# Side-chain swaps in an antibody Fv against a MIP18 family-like protein

The target is a MIP18 family-like domain-containing protein from Pseudomonadota: MIRAEAMSEPENATVCDSIRDALRMIIDPELGRNIVDLGLIYDVSVEDGGIAHVTMTTTTKGCPASEYLKEAVRNCVWYVPGVEYAEVRLTYEPAWTPDMMAG

The starting Fv, numbered sequentially along each chain: VH: DVQLQESGPSLVKPSQTLSLTCSVTGDSVSSGFWSWIRKFPGNRLEYMGYVYLFGFAVYNPSLKSRISITRDTSKNQYYLDLNSVTTEDTATYYCANFILKYWGQGTLVTVSA VL: DIVLTQSPATLSVTPGNSVSLSCRASQSIGKMLHWYQQKSHESPRLLIKYASFRESGIPSRFRGRGRGTRFRLSINSVETEDFGMYFCQQSYDASLTFGGGTKLEIK

Co-folded model of the target and the binder:
């Protein structure tokens, strides 16, 4: 069979779930909790061709660690099956609040 | 191709610090995540911790008071220091990359008086 | 910590037969479960990542499945080089726990 195959919507959702779960390895050094449970990952999407888009924030705007966290996210997402390339965007809209933390 | 190699003493006395080096070729320790794992007699594996971007490390809570994982990007090496060892720390120690695809060959460290 | 329970502890099989190894997690871990083989005097070898994705170079007779709390590694038509220890490992949280292992041995 010769074809170009786009990932179906359920397969994209599975990869996005795996990306979000993989990011639990990244621990915020200030608060000592993983960045997913802290609510720092605002959005995860995957386009055809395996281009992952992660939108994230930090607990403090302008924190010197923000570039560290972006790079860690990109490296971590790279290893998830179905990801060929990762783009990570940092935003403070909305600004993070403690209400965003899991449970 | 990524290769990892452990080095360090094979015998350490109780109460001393166990210090190991992992030398990495084929990838840079300045990027990604770099791990230490140990295997006890009886085939139990324990994940000890990892170091990643800018030298931040995350440790297994059971070891947190005794463990340090650091790196030297100029030598492309990363290190394990385990303080106040006892005979219960006798194990084969492995270094490995984040996804645990590339492992060193392992080095047996015996803690004995 | 997330506990991974592997069963059986030992599995005896005649080459050519098929087997299935179990790993159960104490809480849901999504698909964040990986399988390793370790033969005597060797380092662990990654077989399956993210529950179902075979690592490059792993024979197609190895198949992983599962999600949540229950995971299985199947080996169709076991070959003599397959005997050894099999470990599951979770990467859902930073404790990164391993299961206790299943020994696959010749019957």
């Amino acid at each position: 069979m010769i074809r170009a195959e786009a990932m179906s919507e359920p397969e994209n959702a599975t990869v996005c779930d795996s990306i979000r779960d993989a990011l639990r390895m990244i621990i915020d050094p200030e608060l000592g909790r993983n960045i997913v449970d802290l609510g720092l990952i605002y959005d995860v999407s995957v386009e055809d061709g395996g281009i992952a888009h992660v939108t994230m924030t930090t607990t403090t705007k302008g924190c010197p660690a923000s570039e560290y966290l972006k790079e860690a996210v990109r490296n971590c997402v790279w290893y998830v099956p179905g990801v060929e390339y990762a783009e990570v965007r940092l935003t403070y809209e909305p600004a993070w609040t403690p209400d965003m933390m899991a449970g | 191709d990524v290769q990892l190699q452990e080095s360090g003493p094979s015998l350490v006395k109780p109460s001393q610090t166990l210090s190991l080096t992992c030398s990495v070729t084929g990838d840079s320790v300045s990027s990604g995540f770099w791990s230490w794992i140990r295997k006890f007699p009886g085939n139990r594996l324990e994940y000890m911790g990892y170091v990643y971007l800018f030298g931040f490390a995350v440790y297994n809570p059971s070891l947190k008071s005794r463990i340090s994982i650091t790196r030297d990007t100029s030598k492309n090496q990363y290190y394990l220091d385990l303080n106040s060892v006892t005979t219960e720390d006798t194990a084969t120690y492995y270094c490995a990359n984040f996804i645990l695809k590339y492992w060193g060959q392992g080095t047996l460290v015996t803690v004995s008086a | 910590d997330i506990v991974l329970t592997q069963s059986p502890a030992t599995l005896s099989v005649t080459p050519g037969n098929s087997v299935s190894l179990s790993c159960r997690a104490s809480q849901s871990i999504g698909k964040m479960l990986h399988w390793y083989q370790q033969k005597s005097h060797e380092s662990p070898r990654l077989l399956i990542k993210y529950a179902s994705f075979r690592e490059s170079g792993i024979p197609s007779r190895f198949r992983g499945r599962g999600r949540g709390t229950r995971f299985r590694l199947s080996i169709n038509s076991v070959e003599t080089e397959d005997f050894g220890m099999y470990f599951c490992q979770q990467s859902y949280d930073a404790s990164l726990t391993f299961g206790g292992g299943t020994k696959l041995e010749i019957k």

All structures and binding outcomes here are computational predictions, and none has been measured.

Mutant 1. Versus the starting design, light Y50S/S91G/D93G is predicted to bind far worse. Light Y50, in CDR-L2, lies against target V80 and P81, while light S91 and D93, in CDR-L3, only graze target M25. The mutant has no reliable pose. Losing the aromatic ring and loosening CDR-L3 with glycines are both plausible costs. The start remains the incumbent, the best design so far.

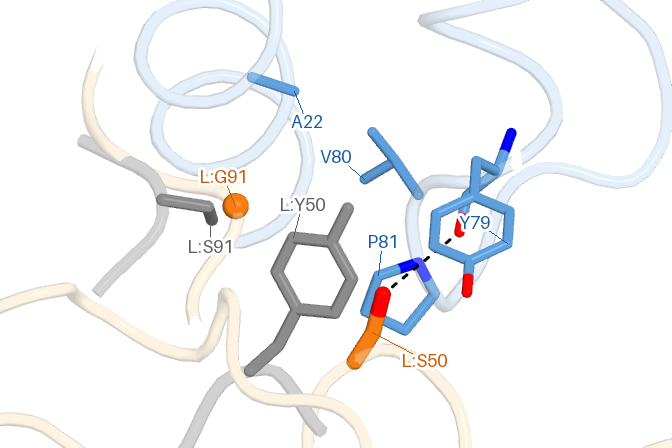
Light Y50S/S91G near target Y79, V80 and P81, with old side chains gray, new ones orange and target residues blue. Each close-up shows one of several predicted models, with close polar atoms joined by dashes; the text counts only contacts that most of the models share.

Mutant 2. The variant with heavy F54M and light K49I/Y50R will presumably bind much more weakly than the incumbent. Heavy M54 still meets target Y68, and light I49, a framework residue, still meets target P81. Light R50, however, leaves target V80 and P81 for S18, and the pose shifts. A charged, flexible arginine is probably a poor cover for that nonpolar patch.

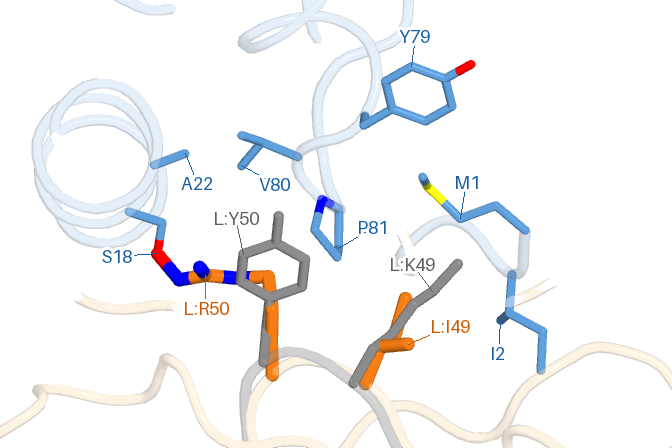
Light Y50R/K49I near target S18, V80 and P81.

Mutant 3. Heavy F33Y with light I29A is predicted to destabilize the complex greatly. Heavy F33, in CDR-H1, brushes target I26, A72, N75 and C76, whereas light I29 makes no lasting contact. No dependable pose emerges. The added hydroxyl may not fit this mostly nonpolar spot, or the smaller alanine may leave CDR-L1 undersupported.

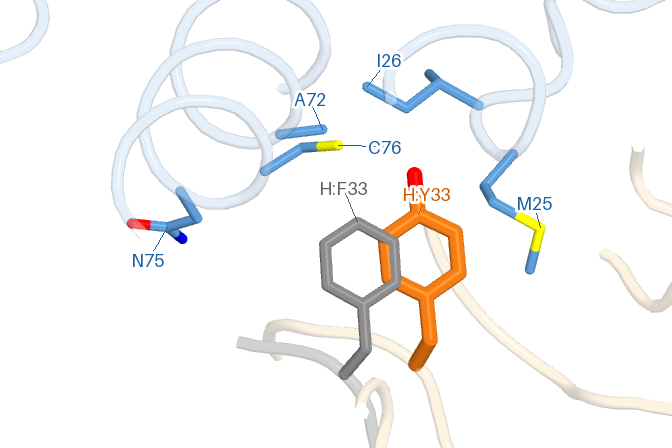
Heavy F33Y near target I26, A72, N75 and C76.

Mutant 4. Against the incumbent, heavy F54M with light G30H is predicted to bind better. Methionine keeps the CDR-H2 contact with target Y68. In CDR-L1, the glycine hardly reaches target D21, but histidine rests against it and forms a hydrogen bond, and light Y50 picks up target S18. Giving the carboxylate a partner is the likeliest benefit, though neither swap is tested alone. Both carry forward.

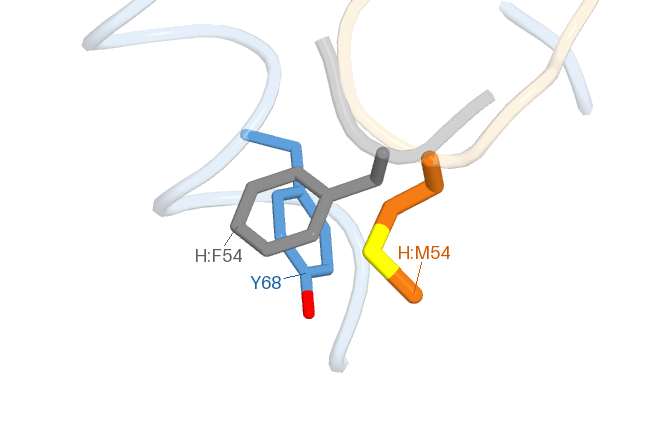
Heavy F54M beside target Y68.

Mutant 5. The heavy L53A, light Y92E variant is expected to show far weaker binding than the incumbent. Heavy L53, in CDR-H2, covers target Y68, E71 and A72, which alanine can scarcely reach. Light Y92, in CDR-L3, leans on target R24 and hydrogen-bonds to it through its own backbone. Glutamate only grazes R24, despite the complementary charge. The pose shifts and light H30 loses its bond to target D21, suggesting that these bulky side chains help seat the Fv.

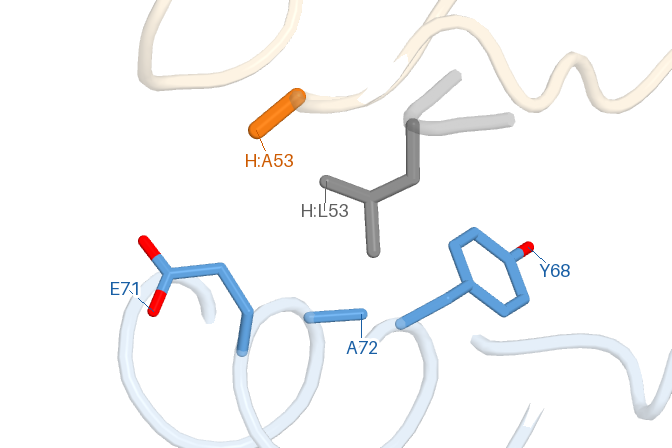
Heavy L53A near target Y68, E71 and A72.

Mutant 6. The modelled outcome of heavy Y52W with light Y92D/L96G is a much less stable complex. In the incumbent, heavy Y52 in CDR-H2 hydrogen-bonds to the backbone of target I27, light Y92 holds target R24, and light L96 in CDR-L3 lies against target M25. All are disturbed at once and no credible pose results, so the cause cannot be narrowed down.

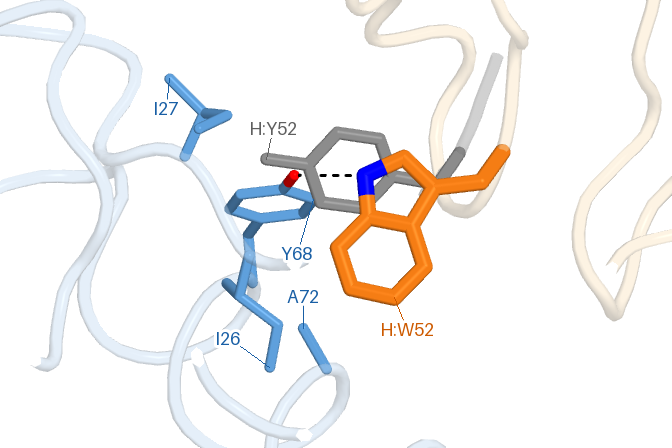
Heavy Y52W near target I26, I27 and A72.

Mutant 7. Compared with the incumbent, light Y50S/Y92F is predicted to bind worse. Light F92 keeps the packing and backbone hydrogen bond at target R24 and also touches D21. Light S50 retains target P81 but gives up S18 and V80. The visible loss is at position 50, where serine seems too small to span the patch, although the missing hydroxyl at 92 could also matter.

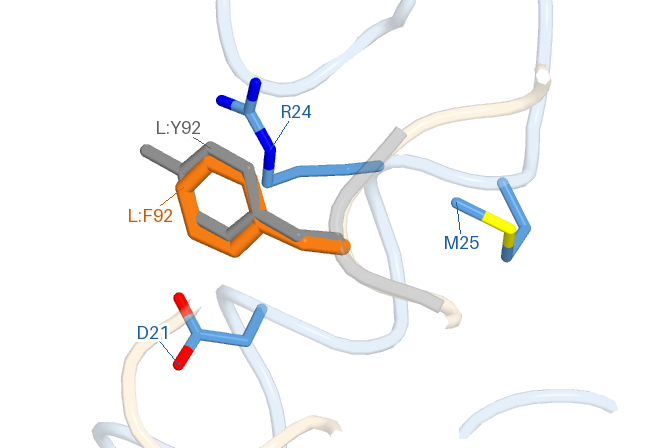
Light Y92F beside target D21, R24 and M25.

Mutant 8. The variant with heavy G32P/Y52K and light L96F will presumably bind far more weakly than the incumbent. It has no trustworthy pose. Proline constrains CDR-H1 where glycine skims target N75, lysine replaces the tyrosine bonded to target I27, and a rigid ring replaces the leucine against target M25. Any of these could spoil the fit.

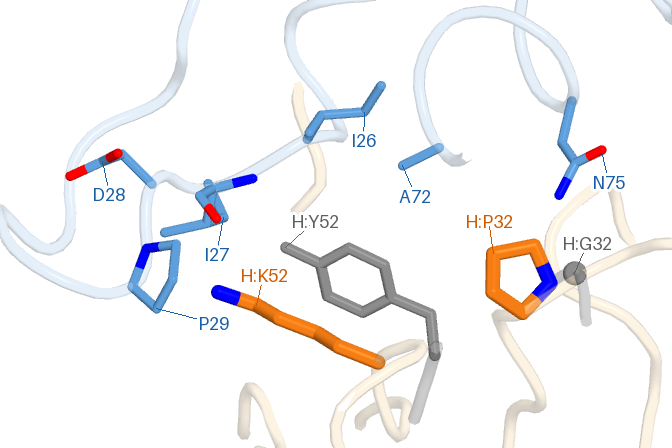
Heavy Y52K/G32P near target I27 and N75, with the mutant laid onto the earlier design's pose.

Mutant 9. Heavy I99Y/K101P with light S91G is predicted to stabilize the complex. In CDR-H3, heavy I99 reaches only target Y79, whereas tyrosine covers C76 as well. Heavy L100 also comes against Y79, while heavy L53 loses target E71. Heavy P101 makes no stable contact, and light G91 grazes target M25 as serine did. A broader aromatic face probably helps, perhaps with proline stiffening the loop. All three swaps join the incumbent, so light S91G, also present in mutant 1, is evidently tolerable here.

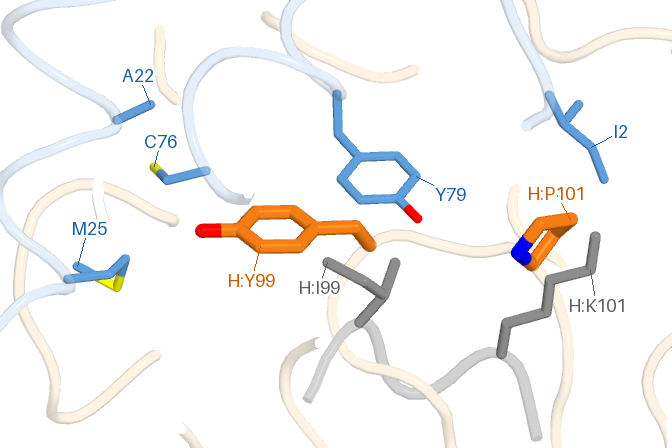
Heavy I99Y/K101P near target C76 and Y79.

Mutant 10. Versus the incumbent, heavy L53R with light Y92F is computed to bind far worse. Heavy L53 sits against target Y68, and light Y92 against target D21 and R24. The mutant cannot be placed reliably. Since light F92 keeps its contacts in mutant 7, suspicion falls more on arginine, which is long and charged for a leucine's place, even with target E71 nearby.

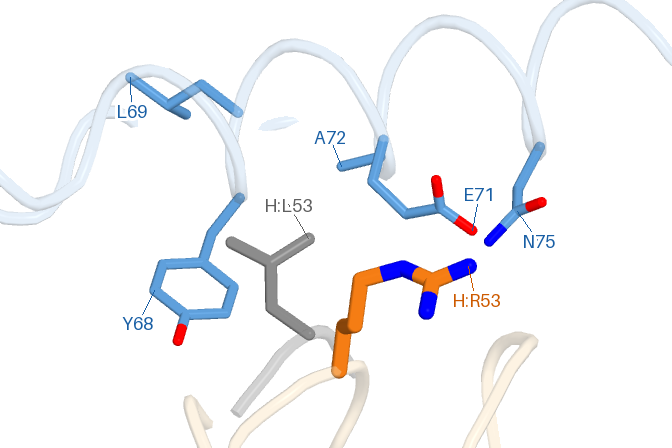
Heavy L53R near target Y68 and E71, with the mutant laid onto the earlier design's pose.

Mutant 11. The heavy Y52K/L53V variant is expected to show much weaker binding than the incumbent. The swaps alter neighbours that hold the target's I27 backbone and Y68, and no convincing pose remains. Lysine may be awkward beside the nonpolar target I26 and I27, and valine has less reach than leucine, but their effects cannot be separated.

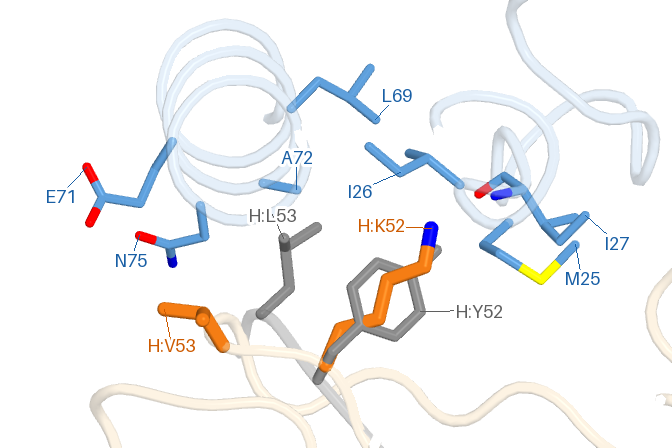
Heavy Y52K/L53V near target I26, I27 and A72, with the mutant laid onto the earlier design's pose.

Mutant 12. The predicted outcome of heavy Y52D with light S95H is a more stable complex. Aspartate gives up the hydrogen bond to target I27, and neither new side chain touches the target consistently. The gains lie elsewhere: heavy L53 regains target E71, heavy M54 reaches target L69, and light A94 meets target M25. A short residue at heavy 52 may let CDR-H2 settle as tryptophan and lysine would not, or light H95 may reshape CDR-L3. Both swaps carry forward.

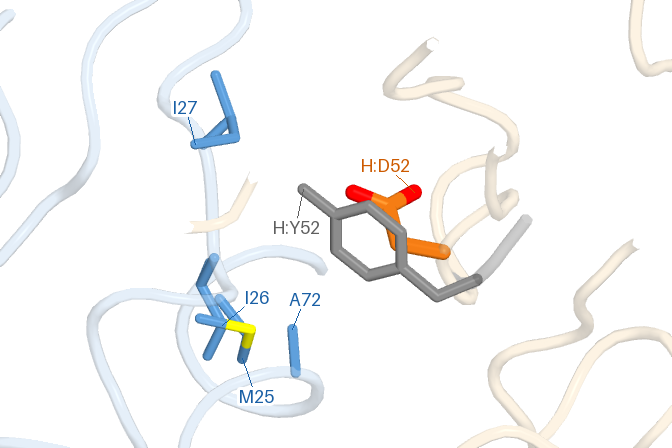
Heavy Y52D near target I26, I27 and A72.

Mutant 13. Heavy F56I with light K49Q is predicted to bind about as well as the incumbent. In CDR-H2, heavy F56 spans target I27 and P29, and isoleucine keeps only P29. Light Q49 meets target P81 just as lysine does, so a positive charge seems unnecessary there. With no clear gain, the incumbent stays.

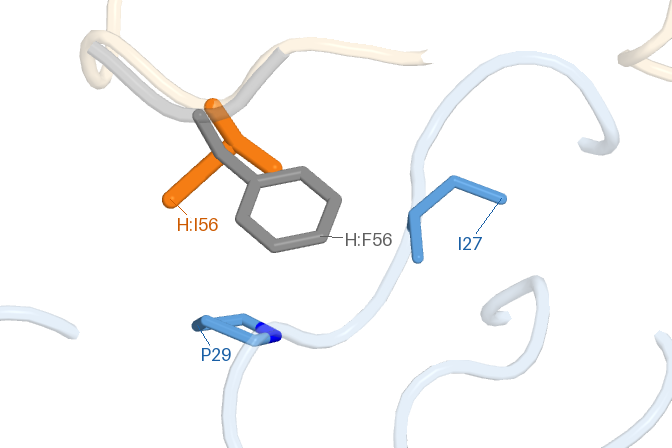
Heavy F56I beside target I27 and P29.

Mutant 14. The light S52G/F53H variant will presumably bind on par with the incumbent. In CDR-L2, position 52 stays clear of the target, and histidine takes over phenylalanine's contact with target P81. A flat ring appears to serve against this proline even when it is more polar. The swaps are not kept.

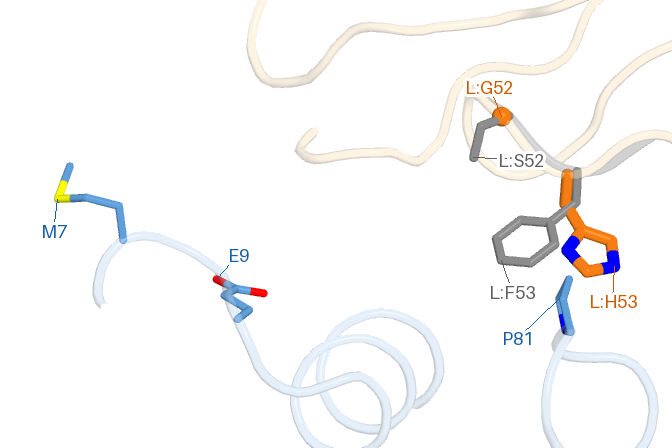
Light F53H/S52G near target M7, E9 and P81.

Mutant 15. Heavy F33L/F56L with light Y92F is predicted to destabilize the complex severely. In the incumbent, heavy F33 lies against target I26 and A72, heavy F56 against I27 and P29, and light Y92 against D21 and R24. The pose shifts, and none of the replacements keeps a lasting contact. Heavy M54, heavy V58 and light A94 lose contacts too. Removing two heavy-chain rings together may leave too little surface to anchor the Fv.

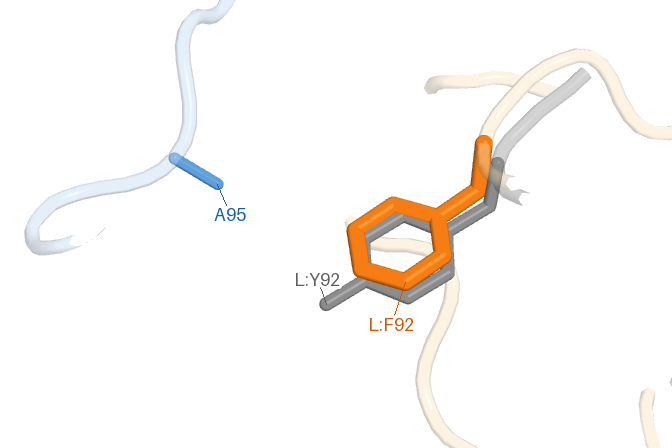
Light Y92F near target A95, with the old binder laid onto the new pose.

Mutant 16. Against the incumbent, heavy F56L/V58I with light Y92A is predicted to bind far worse. The heavy swaps reshape the surface facing target I27 and P29, while alanine removes the ring lying along target D21 and R24. No reliable pose is found. Because a non-aromatic residue at heavy 56 is tolerated in mutant 13, the lost tyrosine is a reasonable suspect, though the heavy swaps may contribute.

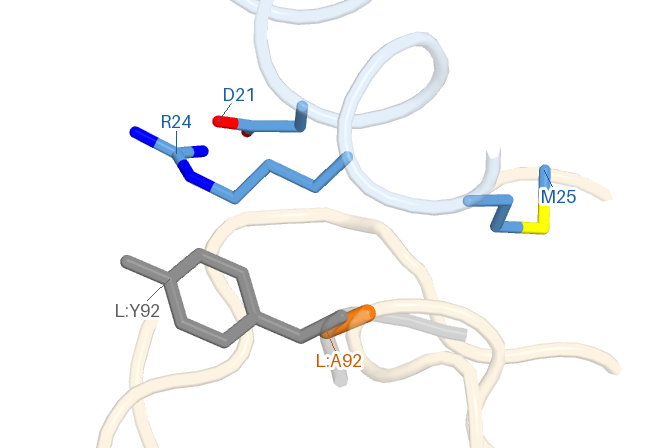
Light Y92A beside target D21, R24 and M25.

Mutant 17. The light K31I/L96W variant is expected to bind much more weakly than the incumbent. Light K31, in CDR-L1, has no regular contact, and isoleucine only skims target T14 and S18. Light W96 still meets target M25, but light Y92 loses target D21. Tryptophan may crowd CDR-L3, although these modest changes do not fully explain so large a drop.

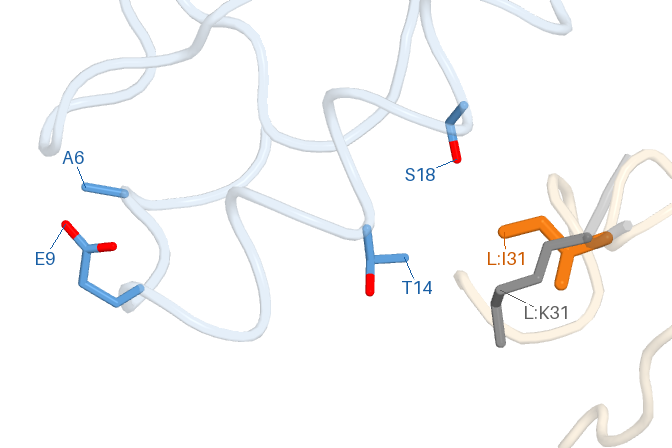
Light K31I near target T14 and S18.

Mutant 18. The computed outcome of light Y92W/D93T is a far less stable complex. Tryptophan keeps the contacts with target D21 and R24, including the backbone hydrogen bond. Threonine grazes target R24 and M25, where aspartate grazes only M25. The contacts do not account for the loss, although removing a negative charge near R24 might contribute.

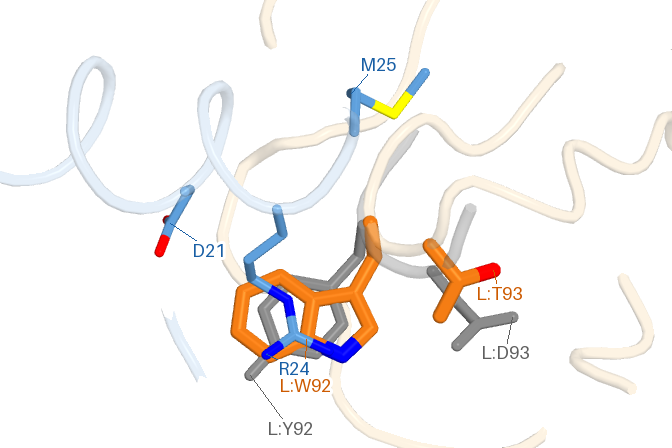
Light Y92W/D93T beside target D21, R24 and M25.

The best design overall is mutant 12, which carries heavy Y52D/F54M/I99Y/K101P and light G30H/S91G/S95H. It has a confidently modelled interface and is predicted to bind far better than the start.

Its sequence is: VH: DVQLQESGPSLVKPSQTLSLTCSVTGDSVSSGFWSWIRKFPGNRLEYMGYVDLMGFAVYNPSLKSRISITRDTSKNQYYLDLNSVTTEDTATYYCANFYLPYWGQGTLVTVSA VL: DIVLTQSPATLSVTPGNSVSLSCRASQSIHKMLHWYQQKSHESPRLLIKYASFRESGIPSRFRGRGRGTRFRLSINSVETEDFGMYFCQQGYDAHLTFGGGTKLEIK

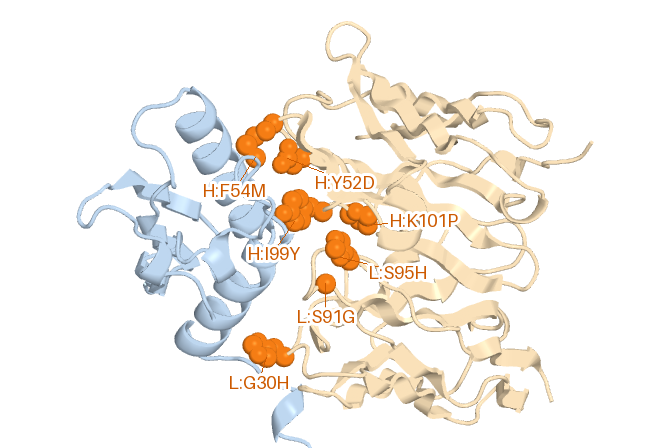
The whole final complex, with the target pale blue, the binder pale orange and side chains that differ from the start as orange spheres.

For this target, the predictions favor broad nonpolar coverage with a few well-placed hydrogen bonds. On the heavy chain, that means phenylalanine at 33 against target I26 and A72, leucine at 53 against E71, A72 and N75, methionine at 54 against Y68 and L69, and tyrosine at 99, beside L100, over the C76 and Y79 patch. Heavy 56 and 58 supply hydrophobic cover for target I27 and P29, with phenylalanine or isoleucine acceptable at 56. Target M25 is enclosed by heavy F98 and light A94 and L96, and its backbone bonds to heavy Y50, a position never varied.

On the light chain, the predictions favor histidine at 30 as a partner for target D21, tyrosine at 50 across S18, V80 and P81, and tyrosine at 92 along D21 and R24. Light 49 and 53 are more forgiving, accepting glutamine and histidine beside target P81.

They disfavor tryptophan or lysine at heavy 52, where the best design has a short aspartate, and shrinking or charging heavy L53, light Y50 or light Y92. Every mutant that replaces heavy F33 or light L96 also loses, as does every replacement of light Y92, even by another aromatic. Since swaps always come in groups, these preferences are inferences from combinations.